# Mutating a minibinder against a Metallosphaera hakonensis endonuclease

Our target was an endonuclease from Metallosphaera hakonensis, or possibly one domain of it: MGSMAEEWETDYEEVRLFFKEVLEAERIDLSSMNTFTFKDKEGKFGLKGVTYKINILTAHGKVYLIELKSFANADDVDWFFFKTSVIAKALGFSEPIRMFMAVTATDEALERAKEYGIKMLAADVIEKPKPRRSGGRKLQS

We started from this 68-residue minibinder: SNYPVLKREQSVLEGKTYDVTFSDDDGNIRATVYDAETGKEAFQIFADSIEIARILMRVKVKLRKRRQ

The predicted pose of the binder on its target:
Amino acid sequence: MGSMAEEWETDYEEVRLFFKEVLEAERIDLSSMNTFTFKDKEGKFGLKGVTYKINILTAHGKVYLIELKSFANADDVDWFFFKTSVIAKALGFSEPIRMFMAVTATDEALERAKEYGIKMLAADVIEKPKPRRSGGRKLQS
Amino acid sequence: SNYPVLKREQSVLEGKTYDVTFSDDDGNIRATVYDAETGKEAFQIFADSIEIARILMRVKVKLRKRRQ
Repeated sequence: MGSMAEEWETDYEEVRLFFKEVLEAERIDLSSMNTFTFKDKEGKFGLKGVTYKINILTAHGKVYLIELKSFANADDVDWFFFKTSVIAKALGFSEPIRMFMAVTATDEALERAKEYGIKMLAADVIEKPKPRRSGGRKLQS
Repeated sequence: SNYPVLKREQSVLEGKTYDVTFSDDDGNIRATVYDAETGKEAFQIFADSIEIARILMRVKVKLRKRRQ
């Protein structure tokens, strides 16, 4: 196996192809998706000096802000919500559609996506070890 | 399961038979995929519709074979 960085890059292309058919079923052509890079030098919209990278496309008269990952936990969803909020402000999108597509996702990521109103797809849902009786909604498989 | 069952179906993918249960998770779909021969859960999918869940299942099974 390659290094972690090499697996990430190979993983990204595989993830992109993984979701191509899903997006086509939604009548969204993945090939028309543009990767946008934005550096907030002055911290006008978000964190000062931070560079944000996001996938953007327009379909059906709407702007989509899209994340594609092989693995997603709750922190990944939190970051996605934050950076898309920065990008939406910077580019003047009033109601973008946020989509997060992960090959593998934790239940906590799915719950966070619901809280943020993010459209989330996962091809493999995993559970973290925790007591289900402690007030959380349990998931069974 | 705590999620109401919406539909069950059987699917043959890459020469293997799966039993699939589609459940309602607050308006989204959880698809629990079982190996039909062993009865064991193979994986679980989260999607916004049954149609999308079926696509994800097909792609997931294909990619699992390529990693072997």

Every structure and every change in binding here was computed, and none was measured.

Let's look at the site. The binder's fourth strand ran alongside the target's, with binder Q44 and F46 making backbone hydrogen bonds to target A122, D124 and V125. The binder's helix lay against a target helix bearing F18, F19 and V22. Around them, salt bridges reached target E21, D107, K114, K119 and D124.

A script chose the mutations, and each mutant was built on and compared with the best design so far, the incumbent.

## F46L

F46L was predicted to bind much more weakly. In the binder's fourth strand, F46 had rested against target L110 and M120. The leucine mutant could not be placed reliably, perhaps because this hydrophobic patch needed the broader aromatic ring.

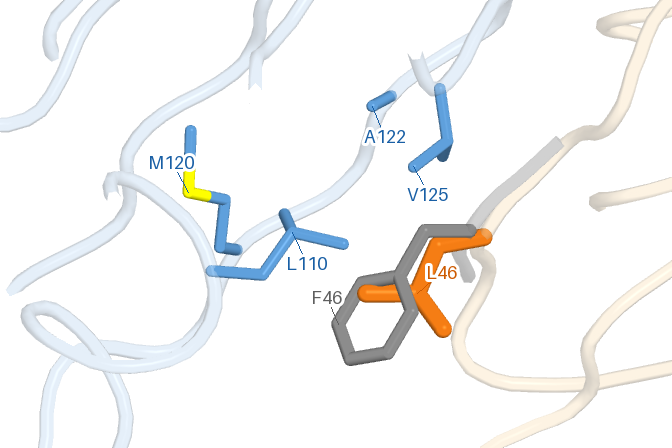
F46L beside target L110, M120, A122 and V125, with the old side chain gray, the new one orange and target residues blue. Throughout, dashed lines are the polar contacts of just the one model drawn; only those that persist from model to model count as bonds in the text.

## R30L/E41N

With R30L/E41N, predicted binding became far weaker. Binder R30, in the third strand, had formed a salt bridge with target D107, whereas leucine only grazed target V125. Binder loop position 41 made no lasting contact either way, so the lost bridge was the likelier cause.

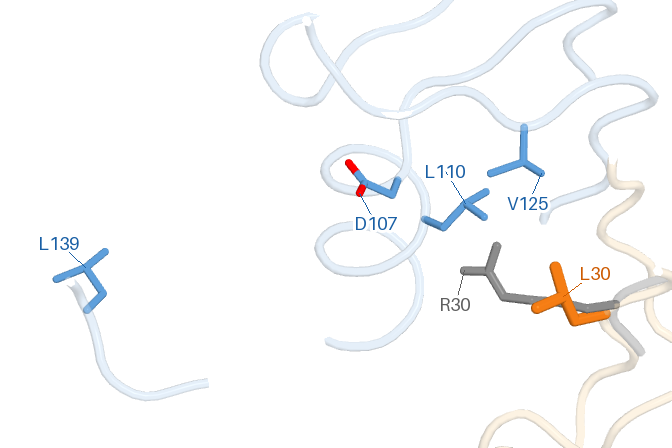
R30L with target D107, L110 and V125.

## N2Q/D25Q

N2Q/D25Q was also expected to bind much more weakly. Binder loop position 2 stayed off the target. In the binder's second strand, neutral glutamine gave up the salt bridge between D25 and target K114, a plausible cost.

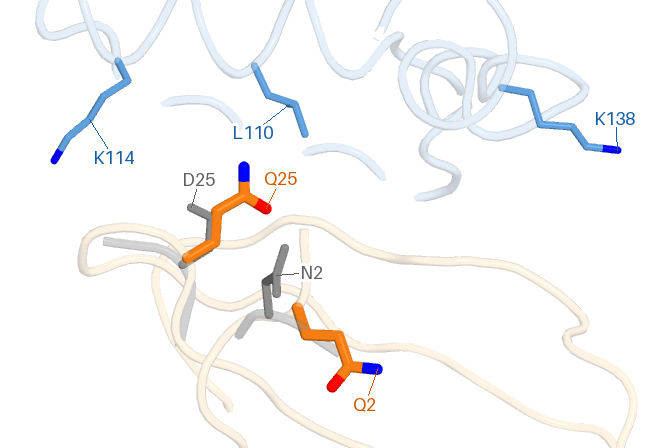
D25Q and N2Q with target L110, K114 and K138.

## N2Q/Y34K

N2Q/Y34K left predicted binding about the same, and the incumbent stayed. Neither binder position 2 nor third-strand position 34 held a steady contact before or after. That N2Q was tolerated here cast further suspicion on D25Q.

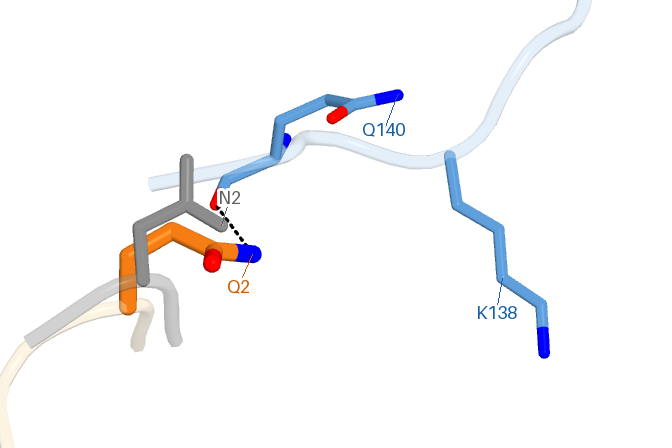
N2Q with target K138 and Q140.

## Y3T

Y3T was predicted to bind far more weakly. Neither residue at this binder loop position engaged the target steadily, so direct contacts offered no explanation. Elsewhere, binder D25, F46 and K60 lost contact with target K114, M120 and F18 respectively, hinting at an indirect effect.

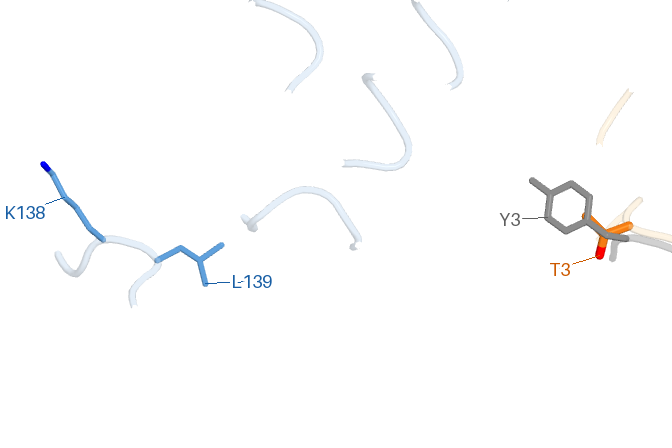
Y3T with target K138 and L139.

## F46L/I52S

For F46L/I52S, the prediction was much weaker binding. This time binder L46 kept the phenylalanine's contacts, so leucine could reach the patch, though it had already fared badly alone. In the binder's helix, I52 had nestled among target V22, E26 and L121. Serine offered only a hydrogen bond to target E26, possibly adding to the loss.

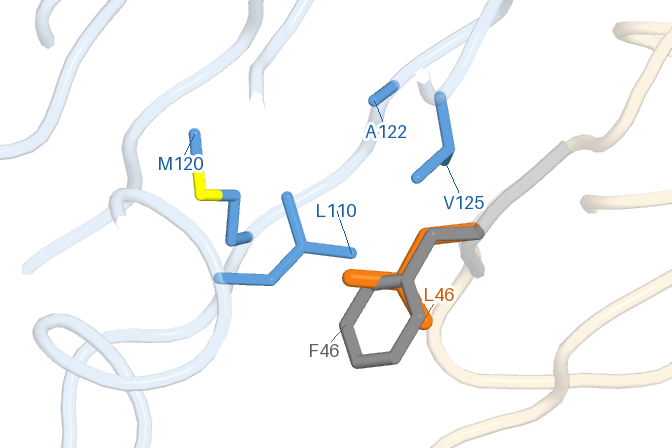
F46L with target L110, M120, A122 and V125.

## Y3M/D25N

Y3M/D25N was modelled as binding far more weakly, with no dependable placement on the target. Asparagine removed the charge that binder D25 had offered target K114, but binder Y3 had also been sensitive despite lacking steady contacts. Either mutation could have been responsible.

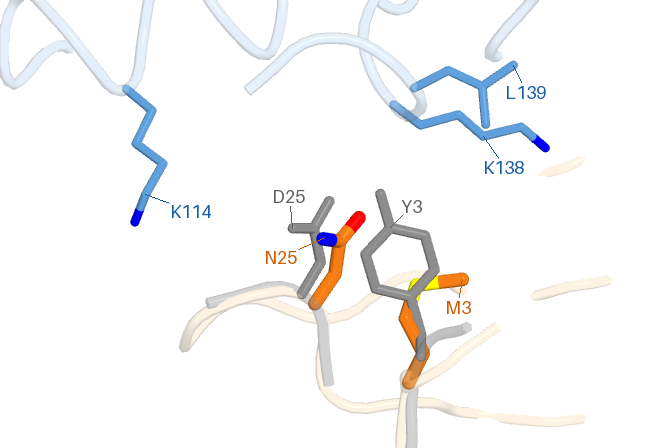
D25N and Y3M with target K114, K138 and L139.

## A47S/I55V

Predicted binding was essentially unchanged by A47S/I55V, which was not kept. In the binder's fourth strand, serine brushed target M120 and L121 just as alanine had. In its helix, valine preserved the contacts of I55 with target E21 and V22. Both conservative swaps apparently fitted.

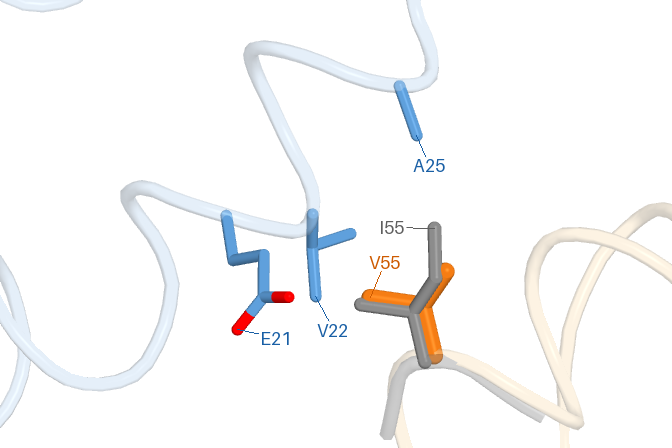
I55V with target E21, V22 and A25.

## I45F

I45F was predicted to bind much more weakly. Binder I45 had sat against target A123, in the middle of the paired strands. The mutant's position was uncertain, but a rigid ring may have been too bulky so near the target backbone.

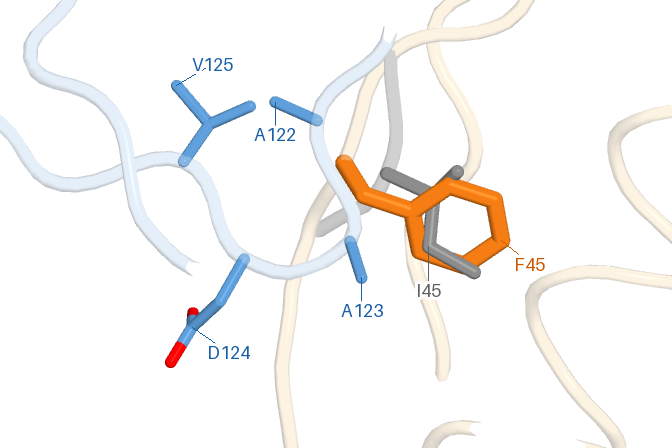
I45F, laid onto the earlier design's pose, with target A122, A123, D124 and V125.

## I45E/I52R

Far weaker binding was predicted for I45E/I52R, and no convincing complex emerged. Binder I45 had covered target A123, and I52 had met target V22 and L121. Burying charges against such nonpolar surfaces was probably costly, even with target E26 near the arginine.

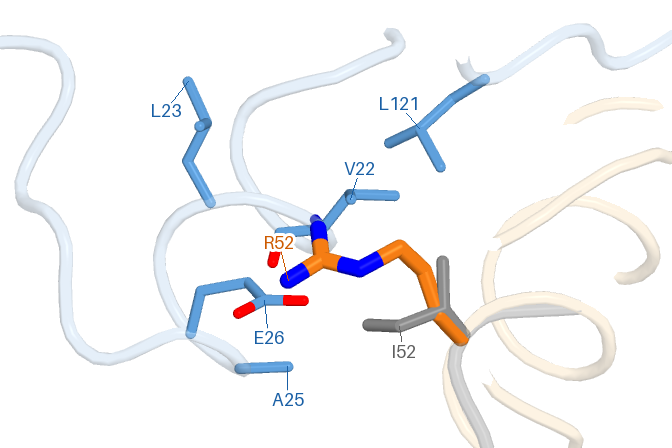
I52R, laid onto the earlier design's pose, with target V22, A25, E26 and L121.

## N2W/A47W

N2W/A47W was expected to bind much more weakly and lacked a reliable binding position. Binder N2 had been free of steady contacts, while A47 just reached target M120 and L121. Tryptophan at 47 may have crowded the strands, though it was not tested alone.

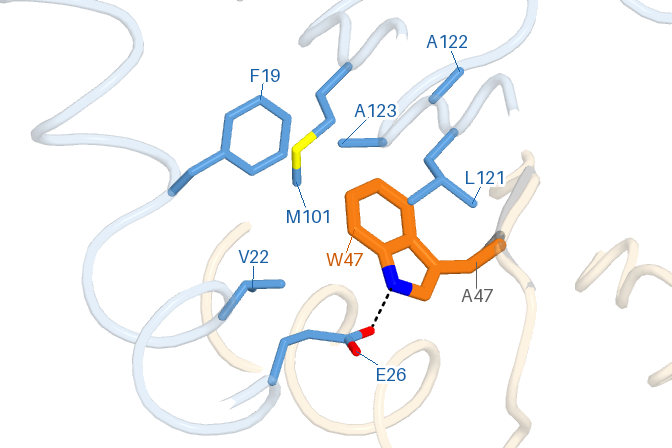
A47W with target F19, V22, L121 and A122.

## Q44F/F46Y

Q44F/F46Y gave much weaker predicted binding and no trustworthy arrangement. Both binder residues had belonged to the strand pairing. A ring at 44 may have sat poorly against target V125, or tyrosine's hydroxyl may have been unwelcome by target L110 and M120.

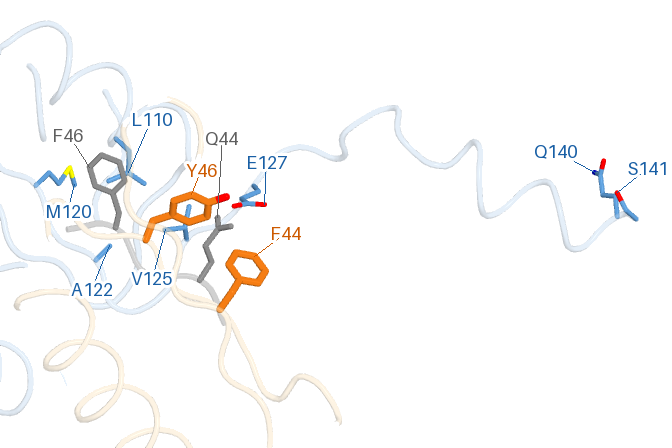
F46Y and Q44F with target L110, M120, A122 and V125.

## I45V/L56F

The mutant I45V/L56F was predicted to bind far more weakly, again without a settled placement. Binder I45 had touched target A123, and helical L56 had fitted against target F18, F19 and V22. Both stayed hydrophobic, suggesting that shape mattered too.

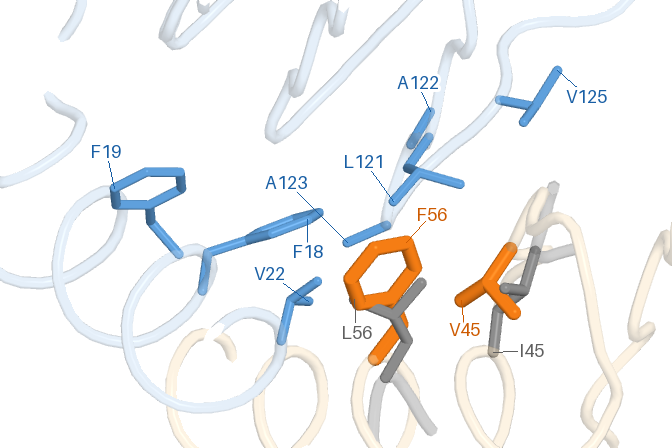
L56F and I45V with target F18, F19, V22 and A123.

## T32V/L63V

T32V/L63V was predicted to bind more tightly and became the incumbent. The contacts did not explain why. Binder position 32 stayed off the target, helical V63 only skimmed the target F18 that leucine had leaned on, and binder L56 lost target F19. Valine suits strands, so V32 may have steadied the fold, but neither mutation was isolated.

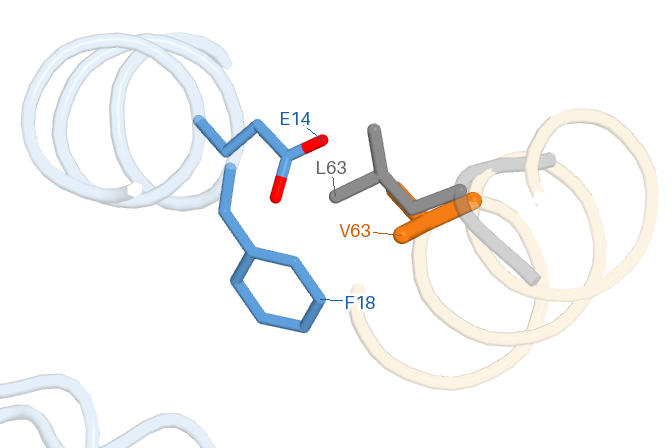
L63V with target E14 and F18.

## K60E

K60E tightened predicted binding and was carried forward. In the binder's helix, K60 had touched target F18 and formed a salt bridge with target D124, so glutamate put like charges together. However, binder R64, a turn along, now bridged to target D124. Binder V63 settled against target F18, and L56 traded target F18 for F19. This rearrangement may have outweighed the repulsion.

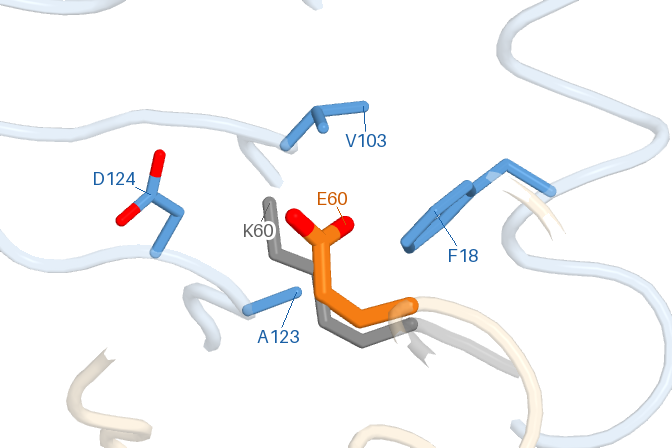
K60E with target F18, V103, A123 and D124.

## F43L/R64F

F43L/R64F was predicted to bind more weakly than the new incumbent. In the binder's fourth strand, leucine met target D124 more fully than F43 had. But binder F64 could not replace the arginine's salt bridge, and binder Q44 lost its backbone hydrogen bond to target D124. The missing bridge was a likely contributor.

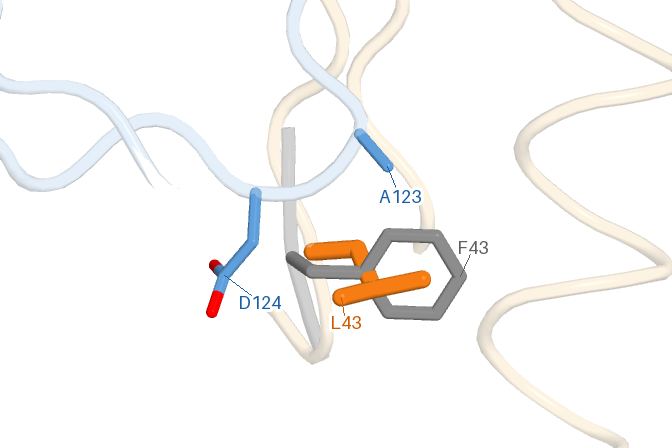
F43L with target A123 and D124.

## R58S/R64Q

Weaker binding was also predicted for R58S/R64Q. These arginines on the binder's helix had paired with target E21 and D124 respectively, and neither neutral replacement held a contact. Both mutants lacking R64 had thus lost ground, though each carried another mutation.

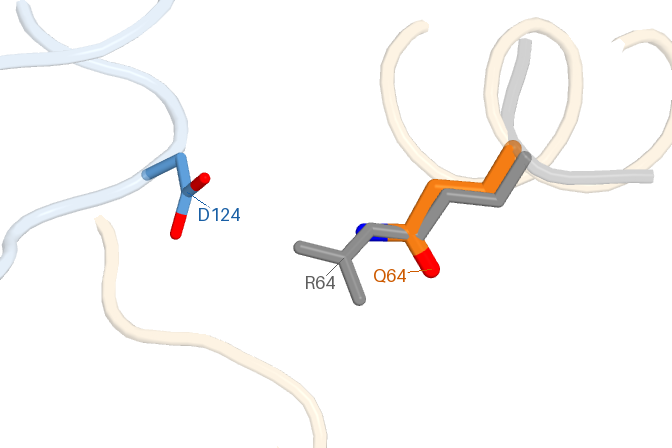
R64Q with target D124.

## R30M/A47W

R30M/A47W was expected to bind far more weakly and could not be positioned with confidence. Methionine removed the binder's charged partner for target D107, while tryptophan added bulk where binder A47 had grazed target L121. Both concerns echoed earlier mutants, and their effects could not be separated.

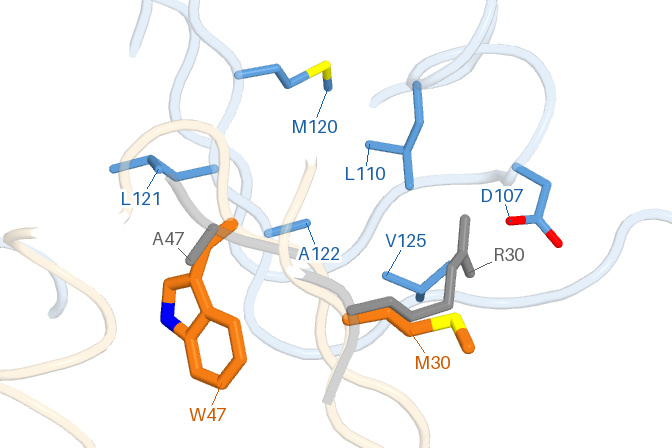
A47W and R30M, laid onto the earlier design's pose, with target D107, L110, M120 and L121.

## F43W/V59N

F43W/V59N was predicted to bind more tightly and took over as the incumbent. Binder F43 had only brushed target A123 and D124, whereas tryptophan lay against D124 and hydrogen-bonded to the backbone of A123. In the binder's helix, asparagine kept the contact of V59 with target F18 and added a hydrogen bond to its backbone. Either new bond may have helped offset the lost backbone bond between binder Q44 and target D124.

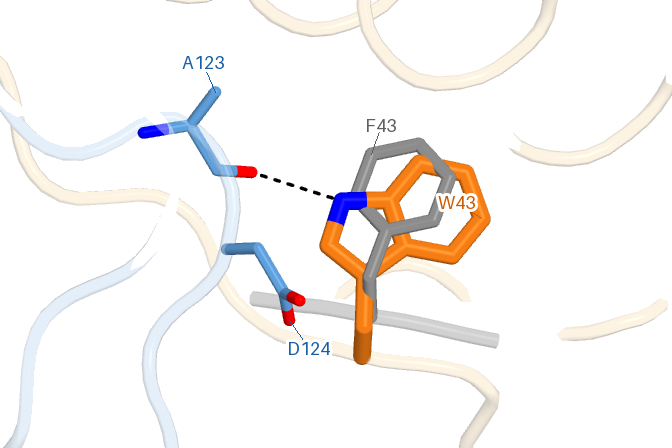
F43W with target A123 and D124.

## T32V/F43W/V59N/K60E/L63V

That last mutant was the best overall, with a confidently modelled interface and far tighter predicted binding than the starting design: SNYPVLKREQSVLEGKTYDVTFSDDDGNIRAVVYDAETGKEAWQIFADSIEIARILMRNEVKVRKRRQ

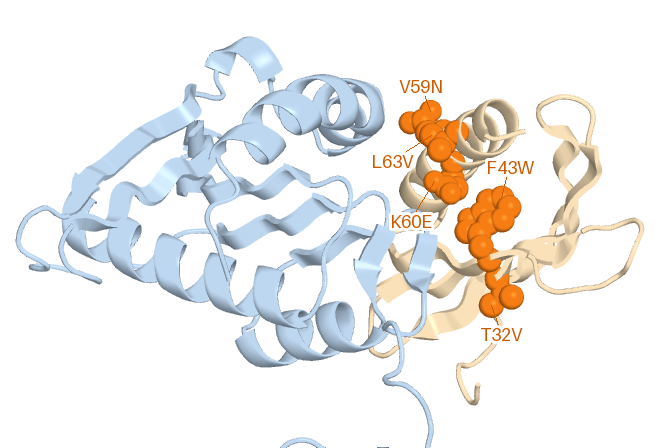
The final complex, with the target pale blue, the binder pale orange and the side chains that differ from the start as orange spheres.

So what did this target want? The predictions favored a paired binder strand with Q44 against target V125, isoleucine at 45 against target A123, phenylalanine at 46 against target L110, and a small residue at 47. On the binder's helix, they favored aliphatic side chains at 52, 55 and 56 around target V22. At the edge, they favored binder W43 and N59 together, both able to hydrogen-bond to the target backbone, along with the V32 and V63 pair.

Among charges, the favored design kept binder R30, R58 and R64 opposite target D107, E21 and D124, and binder D26 and D48 opposite target K114 and K119. Glutamate was preferred to lysine at binder position 60, with R64 there to meet the neighboring acid.

The predictions argued against extra bulk or charge in the hydrophobic center, and against neutralizing those arginines. They also discouraged replacing binder Y3 or D25, although neither held a steady target contact in the final design.